Student: The target is a DUF2267 domain-containing protein from Methylocystis, and the binder is a nanobody, each numbered sequentially along its chain.

Target: MEALIKRICESIGVDETVARAAVGHVLAFLQRELPNGPVADLIAKLPGSQEAIAAAASTHAEGLGGALEGLGGLIGGAAGDIMSLVGHLGGIGLGMGQMQKLAHEIFAHAEELVGKENVDKIIEAIPALAPFR

Starting nanobody: EVQLVESGGGLVQPGGSLRLSCAASGSIDDIYAMAWYRQAPGKGRELVAGIAFFDITAYADSVKGRFTISRDNAKNTLYLQMNSLRPEDTAVYYCAFLVRLSNRLDAQDYWGQGTLVTVSS

Backbone model:
């Protein structure tokens, strides 16, 4: 976890609090979409991930308010859940370019922990993530 | 601050077409999503169509195949092409953007003031 947070802080220019929150939101999303299999293996191999997920759950969901709250539901499926994630990350101050870098760093670190084959399975299970790789 | 200005509403006969536009002004750093809503007299506001990152689009079942949402990122402008209009499409149409402004730290949503579409024989 600490190595990932350091890479994110350096890559996208955020402080550790924002980086931990961002990782927490991404892991919570992945766990919800794929509660078993490669994501569970990743969480088991990433110390501090459960704390980050819990901390993200305690954050207000104000980033996807009002106008766009219904859009995720209308899109539906994993793509709709990704829209909700984008709202949360925007709510903590990440721009779209920073989100792209965040996703790249998380997937790169996940490949180091659980192997490229397992990360490929995550992308195959959630095709809407492919543009973020 | 950002302002959203809708245009293109009006009176049209059933089966006709209209093209709505929504132009955003202001110093916008990021646009995360854009949508059209409508509100008929005596009814709640409903989501009609939306467009998100990577041009992911979605439509309410009532407008699928008749309405097309699109955008011009260079102009920060959202469009709604409405074909085969029916009397039940009569409503005030609102655009909404989820954006981050240059002078803000977080994303916020903004609404236009609405443009009236009347479909009547």

What is the site like?

Tutor: It is mostly helical, with hydrophobic target residues such as L68, I75, M83 and F132 beside a glycine-rich stretch from G90 to G95. All structures and outcomes here are computed, not measured. Each round compares a nanobody variant with the baseline, the best design so far.

Student: Should D30M+F54G+R100Y be considered a gain-of-binding variant?

Tutor: No, it is predicted to lose binding heavily, with no reliable pose. In the baseline, CDR1's D30 hydrogen-bonds to the target's M96 backbone, CDR2's F54 rests on target P131 and F132, and CDR3's R100 only grazes the site. Methionine's side chain cannot replace that bond and glycine removes the ring, so either could be responsible.

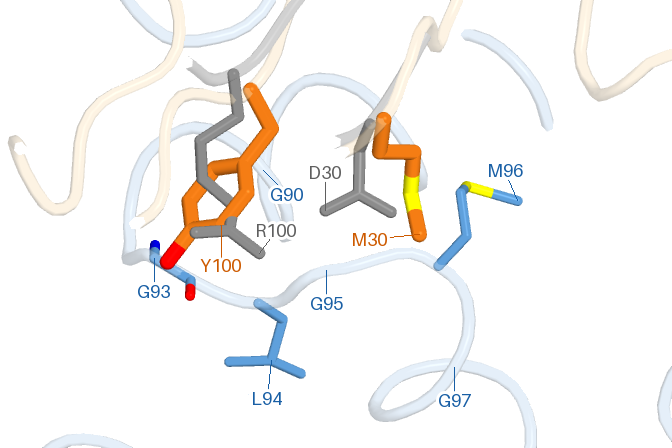
R100Y and D30M, overlaid on the earlier pose near target G93, G95 and M96, with old side chains gray, new ones orange and target residues blue. Only one of the repeated predictions is pictured each time, with dashes for its possible hydrogen bonds; the text counts only contacts that most of the models share.

Student: Is F53Y+L98V an improvement or a regression?

Tutor: Neither; it is modelled on par, so the baseline stays. In CDR2, Y53 keeps phenylalanine's contacts with target I82, M83, V86 and F132, loses M96, and adds a hydrogen bond to the A79 backbone. In CDR3, V98 meets target L68 as leucine does. Gains and losses may cancel.

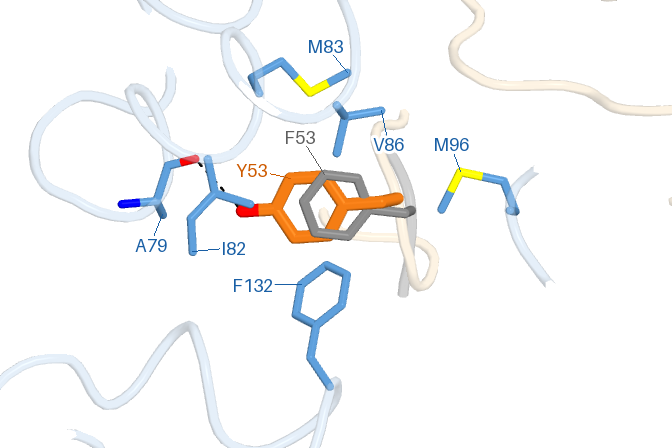
F53Y beside target A79, I82, M83 and F132.

Student: Does Y32F+A52I improve binding?

Tutor: No, predicted binding is worse, and the pose is uncertain. CDR1's Y32 lies against target V86, G90, M96 and M99 and hydrogen-bonds to the L94 backbone. Phenylalanine lacks its hydroxyl, while isoleucine may crowd the spot where CDR2's A52 meets target M83.

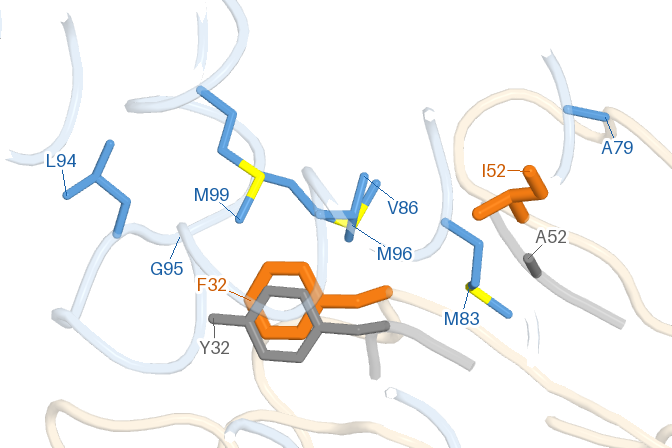
Y32F and A52I near target M83, V86, L94 and M96.

Student: Does F53Y+A107P lose or gain affinity?

Tutor: It gains predicted affinity and becomes the baseline. Y53 again bonds to target A79. In CDR3, P107 still touches target G90 but gives up alanine's backbone hydrogen bond, while the binder's Y37 and D109 gain bonds to the target's G66 backbone. Proline may steady the loop, though neither substitution is tested alone.

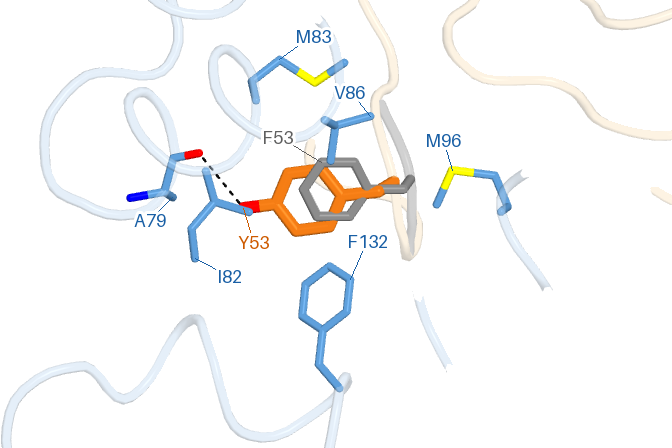
F53Y among target A79, M83, V86 and M96.

Student: Would Y32L+G50N count as a gain-of-binding variant?

Tutor: No, the modelled loss is large, and no convincing pose emerges. Leucine removes Y32's ring and its bond to target L94. CDR2's G50 just brushes target L71, where a polar asparagine may not fit.

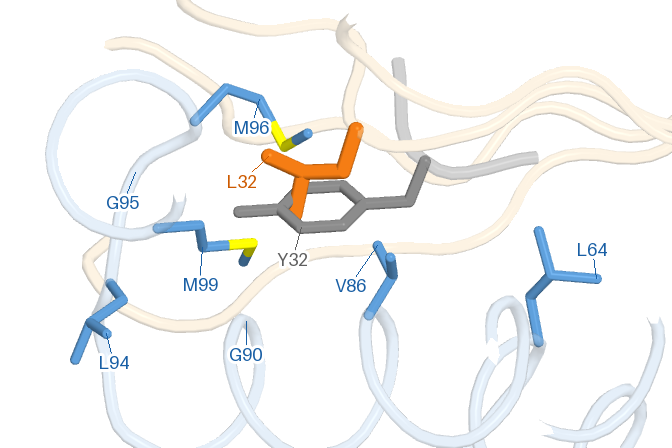
Y32L near target G90, L94, M96 and M99.

Student: In binding terms, is Y53E+R100Y an improvement or a regression?

Tutor: A severe predicted regression, without a dependable pose. Glutamate would put a charge where Y53 meets the target's nonpolar I82, M83, V86 and F132, which is probably costly. R100 only skims target G95, but R100Y appears in both this loss and the first, so it may contribute.

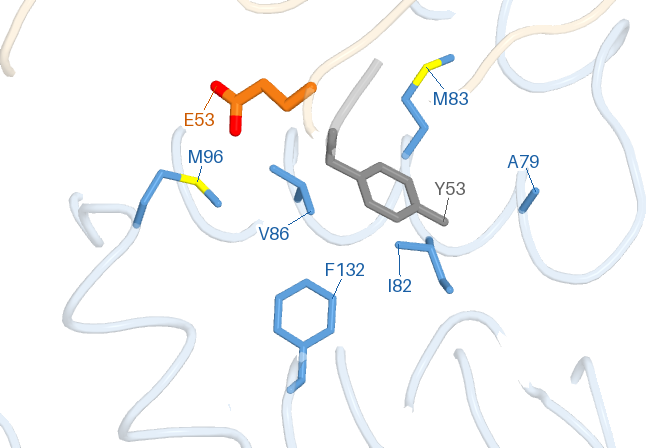
Y53E facing target I82, M83, V86 and F132.

Student: Does D30S+L98V+D106G improve binding?

Tutor: Yes, in the predictions, and all three are carried forward. S30 preserves aspartate's contact with target G95 and its bond to M96, and V98 stays on target L68. CDR3's D106 has no steady contact, whereas G106 forms a backbone-to-backbone hydrogen bond with target G91. Binder R100 also gains a bond to target G93. Glycine's flexibility may let the loop approach more closely, but the credit belongs to the set.

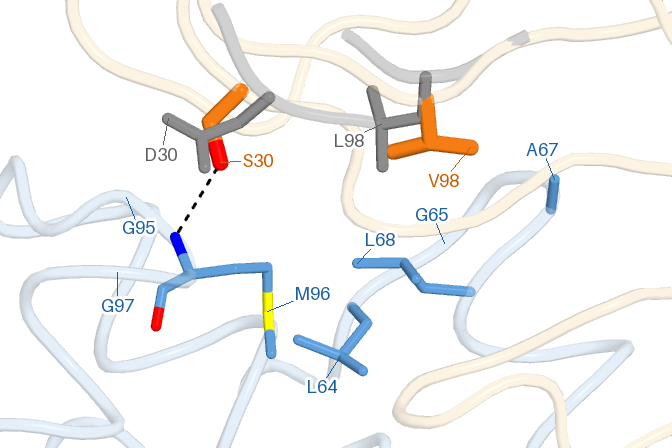
D30S and L98V near target G95, M96, A67 and L68.

Student: Does Y53T+D109S lose or gain affinity?

Tutor: It loses a great deal of computed affinity and cannot be placed confidently. Threonine is probably too short to cover Y53's hydrophobic patch or reach target A79. Serine may also miss the hydrogen bond from CDR3's D109 to the target's A67 backbone.

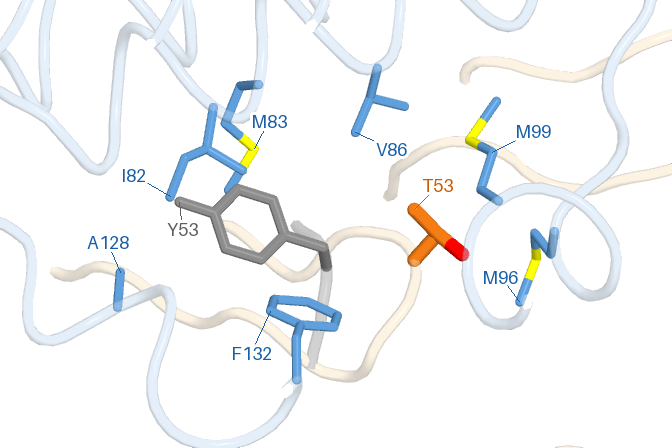
Y53T near target I82, M83 and F132.

Student: Should Y59W+L105I be considered a gain-of-binding variant?

Tutor: No, it is expected to lose binding. Before and after, position 59 in CDR2 only grazes target L74, and position 105 in CDR3 only grazes target G91, I92 and G93. The contacts do not explain this decline.

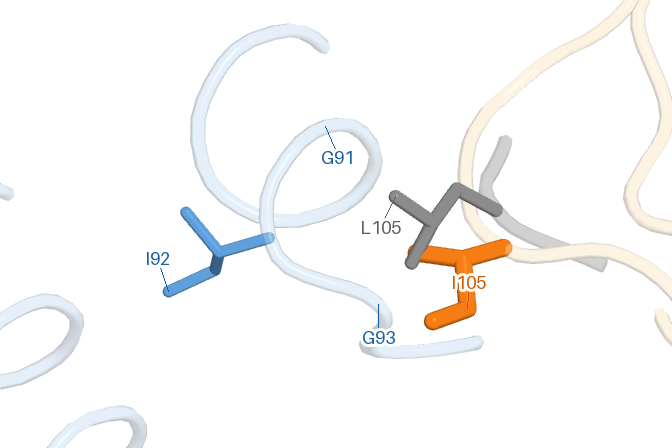
L105I beside target G91, I92 and G93.

Student: Is G50T+D109S an improvement or a regression?

Tutor: A large regression in the model, with no trustworthy pose. Threonine adds bulk near target L71, and serine again endangers the bond to target A67. Both replacements of G50 and both uses of D109S accompany heavy losses, but always with another substitution, so the blame stays unresolved.

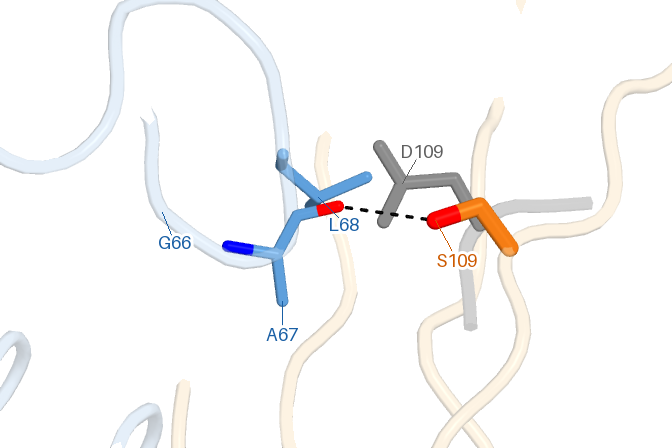
D109S beside target G66, A67 and L68.

Student: Does Y53I+F54G improve binding?

Tutor: No, predicted binding is far worse, and the pose is unresolved. This removes two neighboring rings: Y53 from target I82, M83 and F132, and F54 from target Q100, P131 and F132. Isoleucine is hydrophobic, but probably cannot supply the flat surface they offer together.

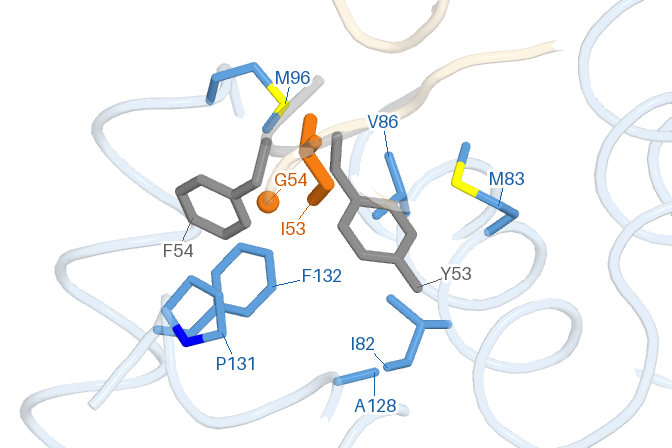
Y53I and F54G near target I82, M83, P131 and F132.

Student: Does Y32P+A33N lose or gain affinity?

Tutor: It loses predicted affinity sharply, leaving no credible pose. Proline removes Y32's broad packing and its bond to target L94, and may distort CDR1. Asparagine puts a polar group where A33 lightly touches the target's nonpolar L68, L71 and M83.

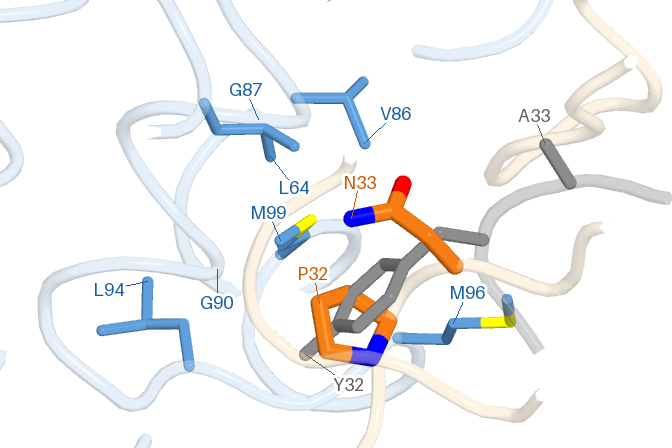
Y32P and A33N near target V86, G90, L94 and M96.

Student: Is I31F+F54Y+A58I a gain-of-binding variant?

Tutor: No, computed binding falls steeply, with no firm placement. All three enlarge side chains: CDR1's I31 skims target M96, F54 lies on target Q100, P131 and F132, and CDR2's A58 sits against target L74 and I75. Crowding is plausible, though its location is unclear.

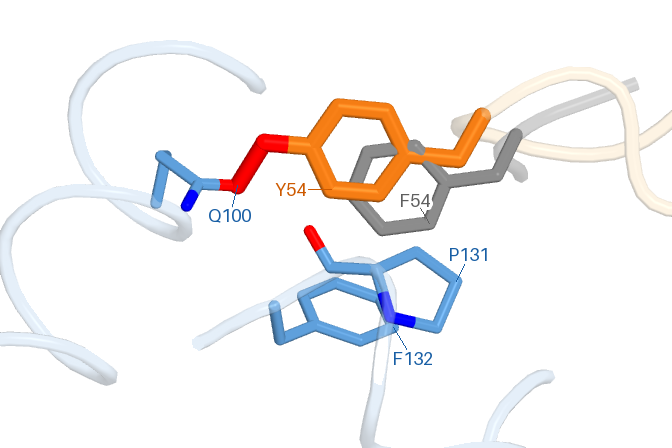
F54Y beside target Q100, P131 and F132.

Student: Is I56L+A96V an improvement or a regression?

Tutor: A predicted improvement, and the new baseline. In CDR2, L56 keeps isoleucine's contact with target I75. In CDR3, A96 no longer touches the target steadily, whereas V96 reaches target A67. Valine may fill a small gap, although leucine's different shape could matter too.

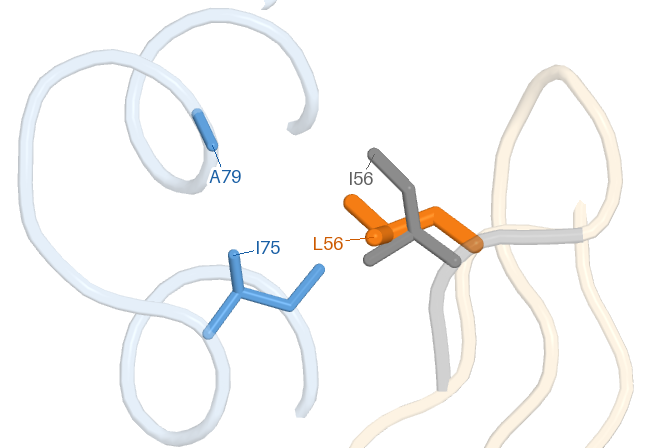
I56L near target I75 and A79.

Student: Does I51L+R100K improve binding?

Tutor: Yes, modelled binding improves, and both are kept. CDR2's position 51 only brushes target L71 either way. K100 lies against target G93, giving up arginine's hydrogen bonds to G93 and Q98, while binder G106 gains a backbone bond to target G90 and Y32 regains target V86. The surrounding loops may settle better, so fewer bonds at one position need not be a setback.

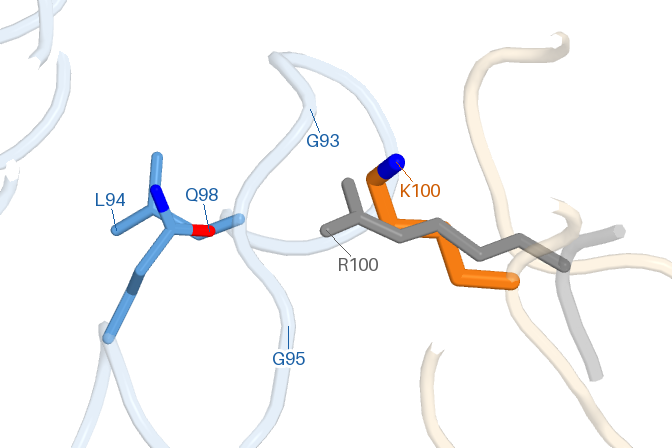
R100K near target G93, G95 and Q98.

Student: Which design is best overall?

Tutor: This last one, which is predicted to bind far better than the start and has a confidently modelled interface. It carries D30S+I51L+F53Y+I56L+A96V+L98V+R100K+D106G+A107P.

Final nanobody: EVQLVESGGGLVQPGGSLRLSCAASGSIDSIYAMAWYRQAPGKGRELVAGLAYFDLTAYADSVKGRFTISRDNAKNTLYLQMNSLRPEDTAVYYCVFVVKLSNRLGPQDYWGQGTLVTVSS

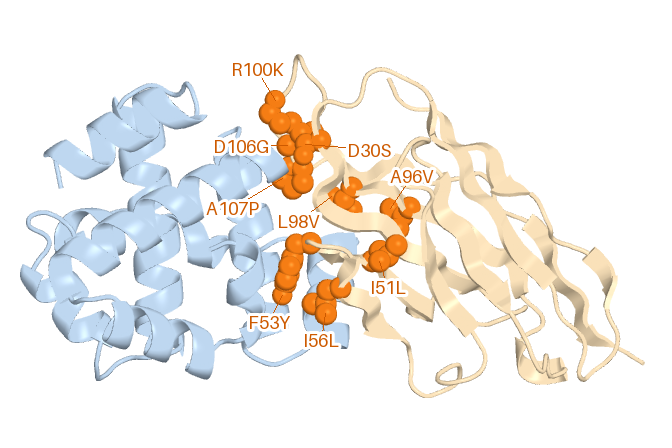
The final complex, with the target pale blue, the binder pale orange and side chains that differ from the start as orange spheres.

Student: What does this target want from a binder?

Tutor: The predictions favor three aromatic anchors: Y32 against target V86, G90, M96 and M99, tyrosine or phenylalanine at 53 against target I82, M83 and F132, and F54 on target P131 and F132. Around them, they favor modest aliphatic side chains: L47, L56 and A58 along the target's L71 to I75 stretch, A52 on target M83, and V96 and V98 on target A67 and L68.

The favored hydrogen bonds go to the target's backbone, from binder S30, Y32, Y53, G106 and D109. G106 and P107 appear to suit the glycine-rich surface around target G90, with K100 alongside.

The predictions argue against removing the rings or Y32's hydroxyl, putting charge at 53, shortening D109, or enlarging A33, G50, A52 and A58. Since every round combines substitutions, these are inferences about individual positions, and real binding remains unknown.